Substitutions in a minibinder against dihydroneopterin aldolase

The target was dihydroneopterin aldolase from Rhodanobacteraceae, with the sequence: MAESRSWAIITALAAQLATITVANGYLTDVGRNVWTSEAQRPDEDALGLMIYSESITGDAASQRPGKPVREFTLLIEAAIGTDQDTAQQQIHAIIEDIETCMERYAQAQSLRPELRQVTPMAVVDIAILDRPEGAAVIAMQARVLARYFR

The starting design was a 76-residue minibinder: SDKEDLEELFEFFEEMISDPDTDEEQYDAILEMHDNAQRFLEGPLGDDPDAERLRRRLERIRRELEEAKERARRRR

Computed backbone of the complex, before any changes:
């Protein structure tokens, strides 16, 4: 199946996040599970990264016929059960690993043909959520911004 | 190869510059991509025998991008 531009971005991000392992020199193994659908996620505190699409937007000036620009916002989420003594430490290690991974990814992004017309993916915001909606986890969400030419 | 992928990216930049309809927002996105390519040439590909040729092309493209962006801004 041919991929849409936005799905190709999601797939490439998932592949890059999957490199986050201790074997690859990261602090955590959080990349052993990278989910692009909630149905793939076994439990809300399972170790792994969930990718959500937040929005795709454009402005009126970019609605011209030839290759309009779209702004794609994604969320990367991880959660650790609060029953673990090290839960907060683990969330901060995951945050650092995501930032390191995204720095490495930006440098190599120009080499991926499917991303040739996409700006470097950048983490623009990180939120830490203690027991969101009453769930027994501490979670993080990193917001990632990419612009692509349609 | 890495070099072929960069050359295709440079061709995209040149194509956008040659299109009189390319607007300022498109140039802003292209400049982000250009900055990233420059970092890649200074780091991972820096020892390649062709790296100097690619850096010179990227510098020429940068000057053209800045001039083209200014022309697009004035057309507004």
């Amino acid at each position: 199946m041919a991929e849409s531009r936005s799905w190709a971005i999601i797939t490439a991000l998932a592949a890059q996040l999957a490199t986050i392992t201790v074997a690859n020199g990261y602090l955590t193994d959080v990349g052993r599970n990278v989910w692009t659908s909630e149905a793939q996620r076994p439990d809300e505190d399972a170790l792994g990264l969930m990718i959500y699409s937040e929005s795709i937007t454009g402005d009126a000036a970019s609605q011209r016929p030839g290759k309009p620009v779209r702004e794609f916002t994604l969320l990367i989420e991880a959660a650790i059960g609060t029953d673990q003594d090290t839960a907060q430490q683990q969330i901060h290690a995951i945050i650092e690993d995501i930032e390191t991974c995204m720095e490495r990814y930006a440098q190599a992004q120009s080499l991926r043909p499917e991303l040739r017309q996409v700006t470097p993916m950048a983490v623009v915001d990180i939120a830490i959520l203690d027991r969101p909606e009453g769930a027994a986890v501490i979670a993080m969400q990193a917001r990632v911004l990419a612009r692509y030419f349609r | 190869s890495d070099k072929e992928d960069l050359e295709e990216l440079f061709e995209f930049f040149e194509e956008m510059i040659s299109d009189p309809d390319t607007d300022e927002e498109q140039y802003d996105a292209i400049l982000e991509m250009h900055d990233n390519a420059q970092r890649f040439l200074e780091g991972p590909l820096g020892d390649d025998p062709d790296a100097e040729r690619l850096r010179r092309r990227l510098e020429r493209i940068r000057r053209e991008l800045e001039e083209a962006k200014e022309r697009a801004r004035r057309r507004r």

All structures and effects on binding described here were computed predictions, plausible at best, and none was measured.

The Phe12Asp+Gln26Asp change was predicted to hurt binding relative to the starting design. Binder Phe12 had rested against target Lys67, Gln117 and Phe149, while binder Gln26 had hydrogen-bonded to the Lys67 backbone and touched target Val69 and Phe149. The mutant could not be placed reliably, perhaps because short carboxylates made poor neighbours for the target's aromatic ring.

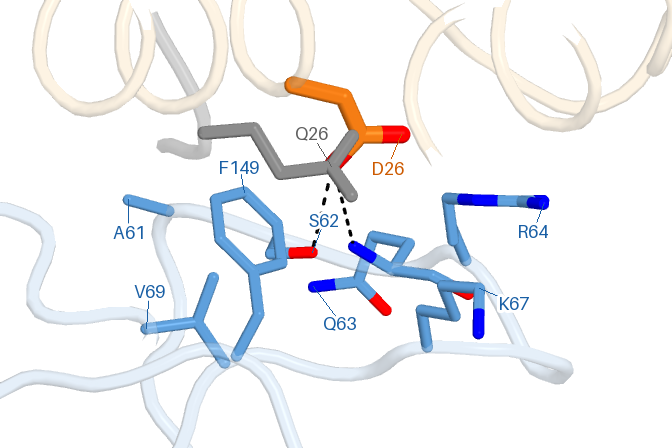
Gln26Asp near target Arg64, Lys67, Val69 and Phe149, with the old side chain in gray, the new one in orange and target residues in blue. Throughout, dashed lines are the polar contacts of just the one model drawn; only those that persist from model to model count as bonds in the text.

Following Leu9Phe+Gln26Ile, the binder was expected to bind far more weakly. Binder Leu9 had lain against target Arg116, and isoleucine could not reproduce the side-chain hydrogen bond of binder Gln26. No dependable binding mode emerged, and either added bulk or lost polarity could have been responsible.

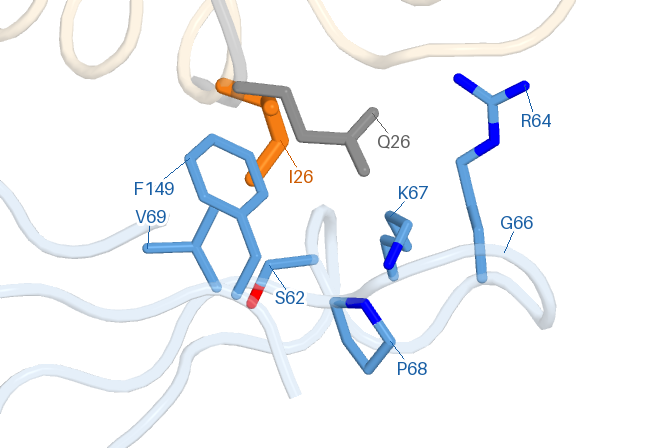
Gln26Ile, superimposed on the earlier pose, beside target Lys67, Val69 and Phe149.

Carrying Asp5Glu+Leu9Met, the binder was modelled to bind about as before. Binder Glu5 preserved the contact with target Leu111 and the salt bridge to Arg116 while also reaching Pro113, and binder residue 9 exchanged target Arg116 for Ser110. Neither substitution was kept.

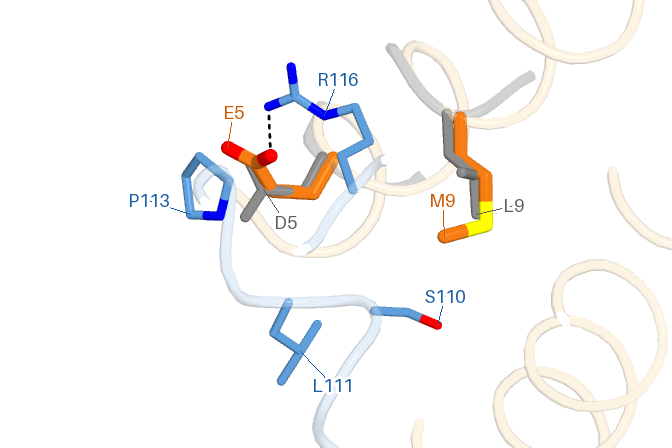
Asp5Glu+Leu9Met with target Ser110, Leu111, Pro113 and Arg116.

According to the structural model, Ala37Phe+Arg76Tyr left binding essentially unaffected. Binder Phe37 leaned on target Ser110, which alanine had only grazed, but binder Gln26 lost touch with target Val69. Binder residue 76 had no lasting partner in either form. The starting design remained the current lead.

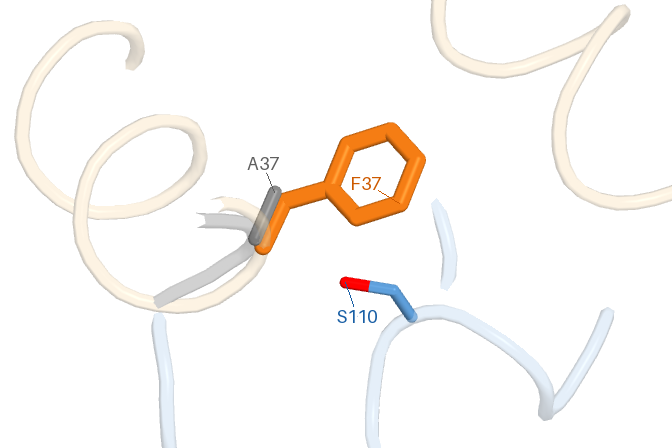
Ala37Phe beside target Ser110.

Asp2Tyr+Ser18Ala was predicted to be highly beneficial for binding, and this mutant became the current lead. The contacts did not explain the gain: binder Tyr2 only brushed target Leu111, against which aspartate had packed, and binder residue 18 engaged the target neither before nor after. Alanine may have stabilised the first helix, but the substitutions were not tested separately.

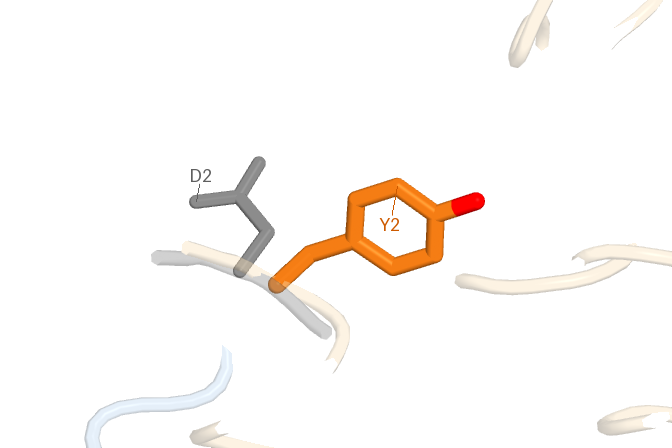
Asp2Tyr, with the old binder superimposed on the new pose and no target residue near enough to draw.

Gln26Glu+Ile30Leu rendered the binder more potent in the prediction, and both substitutions were carried into the current lead. Binder Glu26 still lay against target Arg64 and Phe149, but traded the hydrogen bond to the Lys67 backbone for a salt bridge with Arg64. Binder Leu30 covered Phe149, as isoleucine had. The new charge pair was a plausible source of the gain, although leucine might also have fitted the ring better.

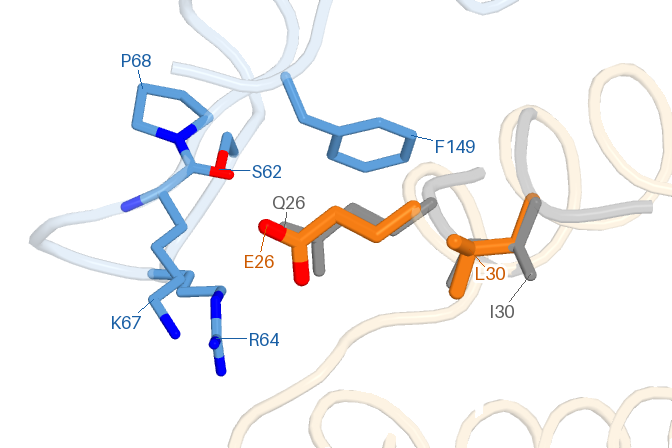
Gln26Glu+Ile30Leu with target Arg64, Lys67 and Phe149.

The Asn36Gln+Arg39Met change hurt computed binding severely, leaving no credible complex. Binder Asn36 had sat against target Pro120, whereas binder Arg39 had no consistent partner. The longer amide may have fitted poorly beside the proline, or the loss of a charge may have acted indirectly.

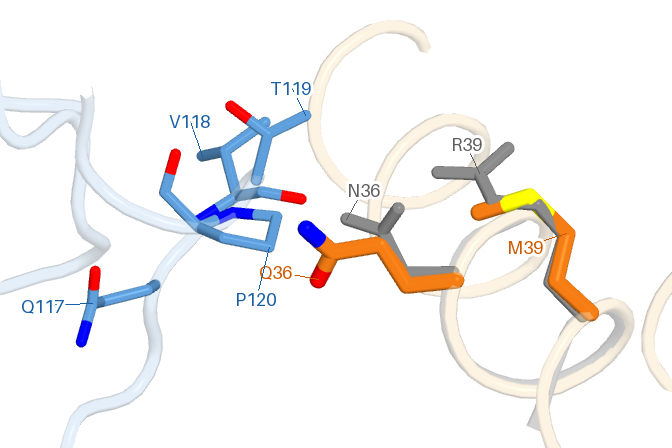
Asn36Gln+Arg39Met, overlaid on the earlier pose, near target Val118, Thr119 and Pro120.

Following Phe12Glu+Glu15Phe, the binder was predicted to bind much more weakly, and its position became uncertain. In the current lead, binder Phe12 lay against target Arg116 and Phe149, while binder Glu15 made no sustained contact. As with aspartate earlier, an acid at position 12 probably sacrificed aromatic packing, which a ring one helical turn away evidently did not restore.

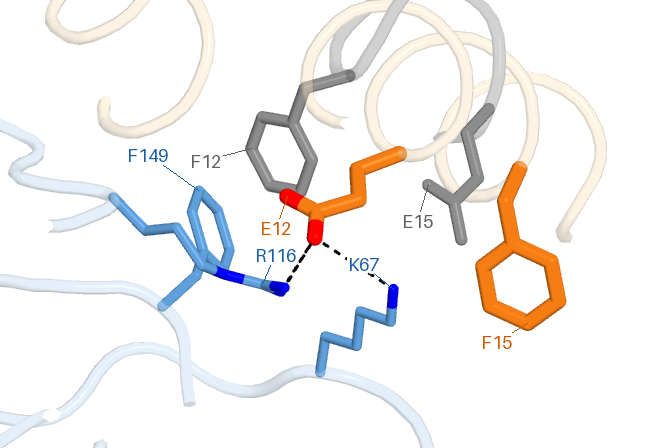
Phe12Glu+Glu15Phe with target Lys67, Arg116 and Phe149.

With Glu25Asp+Leu30Glu, the binder was expected to bind far less readily. Binder residue 25 lost its faint contact with target Ala61 and Ser62, and binder Asp23 lost its hydrogen bond to Ser62. Binder Glu30 still reached target Phe149, but holding a carboxylate against a nonpolar ring presumably carried a desolvation cost that leucine had avoided.

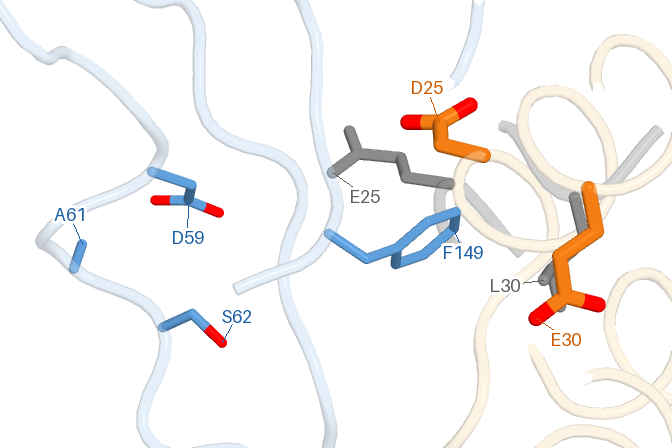
Glu25Asp+Leu30Glu with target Asp59, Ala61, Ser62 and Phe149.

In the model, Glu26Asn+Glu32Leu decreased binding. The salt bridges from binder Glu26 to target Arg64 and from binder Glu32 to target Arg147 disappeared. Asn26 stayed on target Phe149 and hydrogen-bonded to the Lys67 backbone, while Leu32 kept target Thr119 but lost Val118. The binder shifted, leaving target Pro113 and pairing its own Glu8 with target Arg116, which apparently did not compensate.

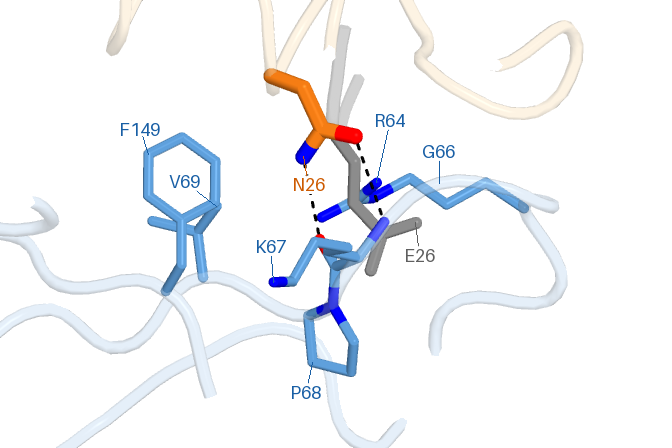
Glu26Asn among target Arg64, Gly66, Lys67 and Phe149.

Met33Glu+Pro44His was predicted to be strongly detrimental relative to the current lead, and gave no trustworthy arrangement. Binder Met33 had nestled among target Arg116, Val118 and Phe149, with a main-chain hydrogen bond to Val118, so a charge there was probably hard to bury. Binder Pro44 had only skimmed target Gln109, though its replacement could have altered the binder's loop.

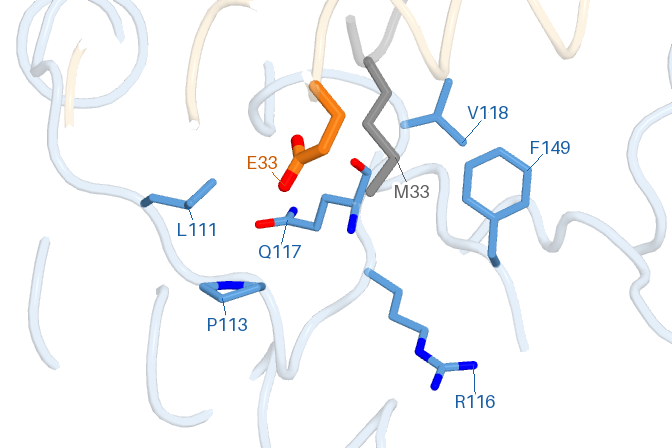
Met33Glu with target Arg116, Gln117, Val118 and Phe149.

Glu15Gln+Gly43Ala rendered the modelled binder far less potent. Neither position held the target before or after, so their contacts offered no explanation. The binder nevertheless moved: its Asp5 and Glu8 left target Pro113 for Arg116, and its Phe12 lost Arg116. Alanine may have restricted a loop conformation open to glycine.

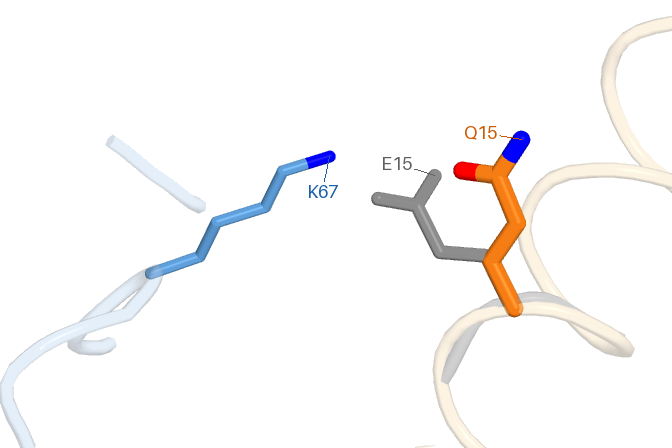
Glu15Gln near target Lys67, with the old binder superimposed on the new pose.

The Asp5Glu+Glu11Asp change was computed to hurt binding greatly. Binder residue 5 retained target Pro113 but lost Leu111, and binder residue 11 remained without a stable partner. Asp5Glu had been tolerated alongside Leu9Met in the starting design, so the penalty might have reflected either its different surroundings in the current lead or the poor helix propensity of aspartate at position 11.

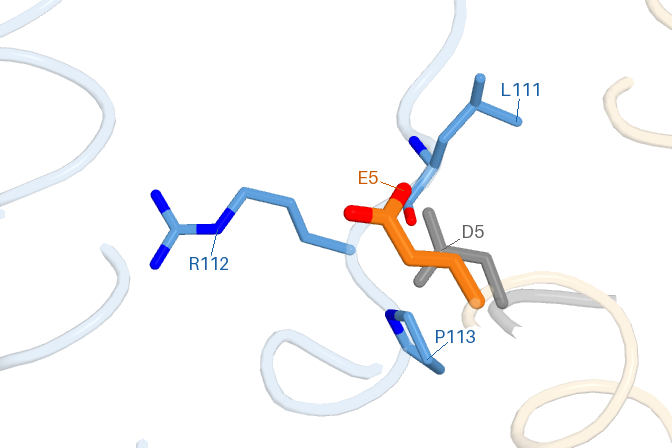
Asp5Glu beside target Leu111, Arg112 and Pro113.

Following Ala29Lys+Leu30Asp, predicted binding was far weaker, with no well-defined complex. Binder Ala29 had fitted against target Val118 and Phe149, and binder Leu30 against Phe149. Both substitutions brought charge to this hydrophobic patch, and lysine probably needed more room than was available.

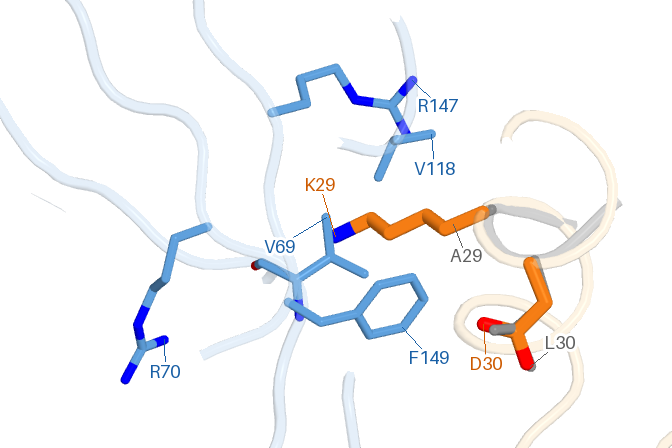
Ala29Lys+Leu30Asp, overlaid on the earlier pose, near target Val69, Val118, Arg147 and Phe149.

Bearing Leu9Ile+Glu26Leu, the binder was expected to bind much less readily and could not be positioned with confidence. Binder Leu9 had scarcely reached target Pro113, whereas binder Glu26 had paired with target Arg64. Loss of that salt bridge was a reasonable explanation, although here, as with Gln26Ile, position 9 had changed too.

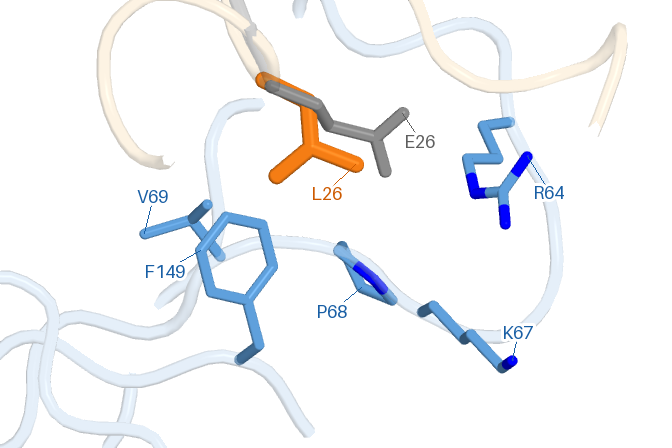
Glu26Leu, superimposed on the earlier pose, beside target Arg64, Lys67 and Phe149.

According to the model, Glu25Lys+Gly43Ala sharply decreased binding. Binder Lys25 formed a salt bridge with target Asp59, where glutamate had merely grazed Ala61 and Ser62. However, the binder shifted off target Pro113, its Asp5 and Glu8 paired with target Arg116, and its Phe12 lost that arginine. The resemblance to the earlier Gly43Ala mutant cast suspicion on the loop substitution without isolating it.

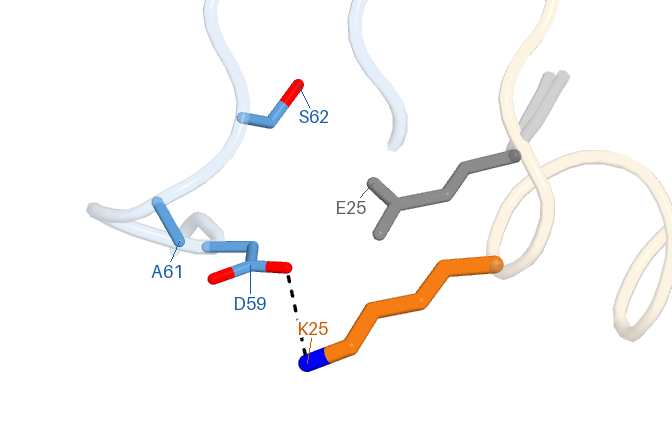
Glu25Lys with target Asp59, Ala61 and Ser62.

Phe12Tyr+Arg39Glu was predicted to be very detrimental to binding. Binder Tyr12 kept target Phe149 but lost Arg116, and binder Glu39 gained only a marginal contact with target Gln107. The added hydroxyl may have been poorly accommodated, or the charge reversal may have been costly, since the earlier mutant lacking binder Arg39 had also fared badly.

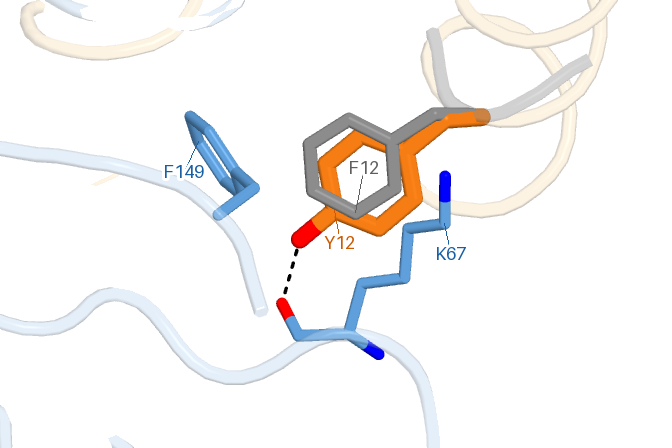
Phe12Tyr near target Lys67 and Phe149, with the old binder overlaid on the new pose.

Glu15Trp+Met33Asn rendered the binder far less potent in the calculation, and no reliable placement was found. Binder Glu15 had lacked a regular partner, making binder Met33 the likelier loss. Short, polar asparagine presumably could not fill the space among target Arg116, Val118 and Phe149.

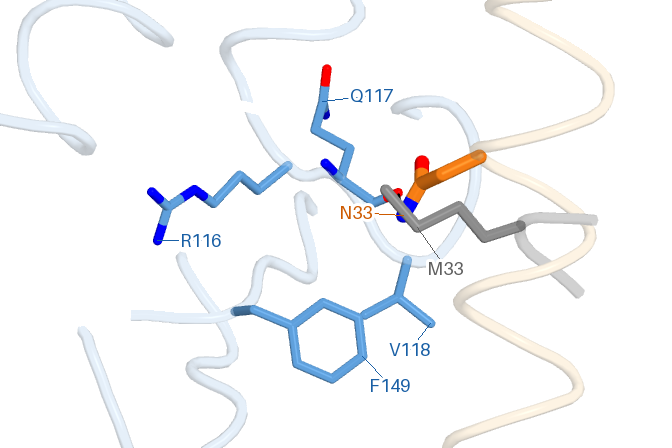
Met33Asn with target Arg116, Gln117, Val118 and Phe149.

The Ala29Tyr+Phe40Met change was predicted to hurt binding severely, again leaving the complex uncertain. Tyrosine probably crowded target Val118 and Phe149, where binder Ala29 had sat, while methionine may not have reproduced the packing of binder Phe40 against target Gln109 and Leu111.

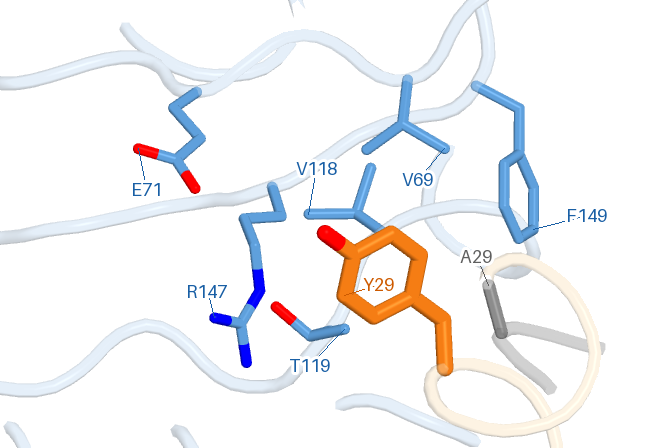
Ala29Tyr among target Val69, Val118, Arg147 and Phe149.

The best design overall was Asp2Tyr+Ser18Ala+Gln26Glu+Ile30Leu, which had a confidently modelled interface and was predicted to bind far better than the starting design. Its sequence was: SYKEDLEELFEFFEEMIADPDTDEEEYDALLEMHDNAQRFLEGPLGDDPDAERLRRRLERIRRELEEAKERARRRR

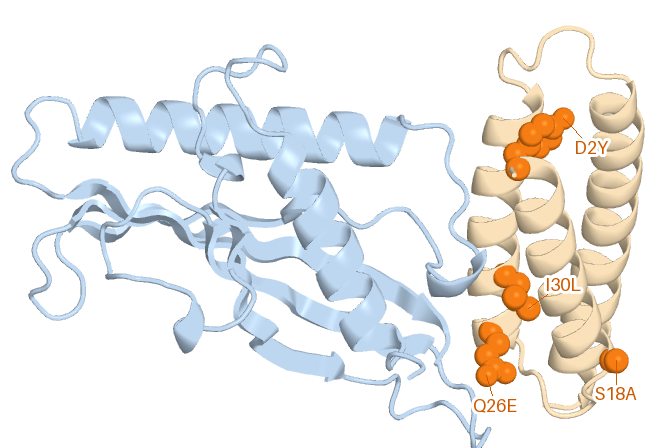
The final complex, with the target in pale blue, the binder in pale orange and side chains differing from the start as orange spheres.

Taken together, the predictions favoured a hydrophobic centre around target Phe149 and Val118, supplied by binder Phe12, Met16, a small Ala29, an aliphatic Leu30 and a long, nonpolar Met33. Polar contacts bordered it: binder Glu26 and Asp19 paired with target Arg64, binder Glu32 paired with target Arg147, and binder Thr22 and Asp23 hydrogen-bonded to target Arg64 and Ser62, respectively. Further along, binder Asp5, Leu6, Glu8 and Phe40 covered target Gln109, Leu111 and Pro113 between them, and binder Asn36 met target Pro120. Binder Tyr2 and Ala18 were favoured jointly, for no evident structural reason.

The predictions disfavoured mutants with charged or more polar side chains at binder positions 12, 30 and 33, bulk at 29, shorter or hydrophobic residues at 26, or replacements of binder Arg39 or Gly43. New salt bridges to target Arg116 did not rescue mutants that had shifted off Pro113. Because every mutant carried a pair of substitutions, each preference at a single position remained an inference.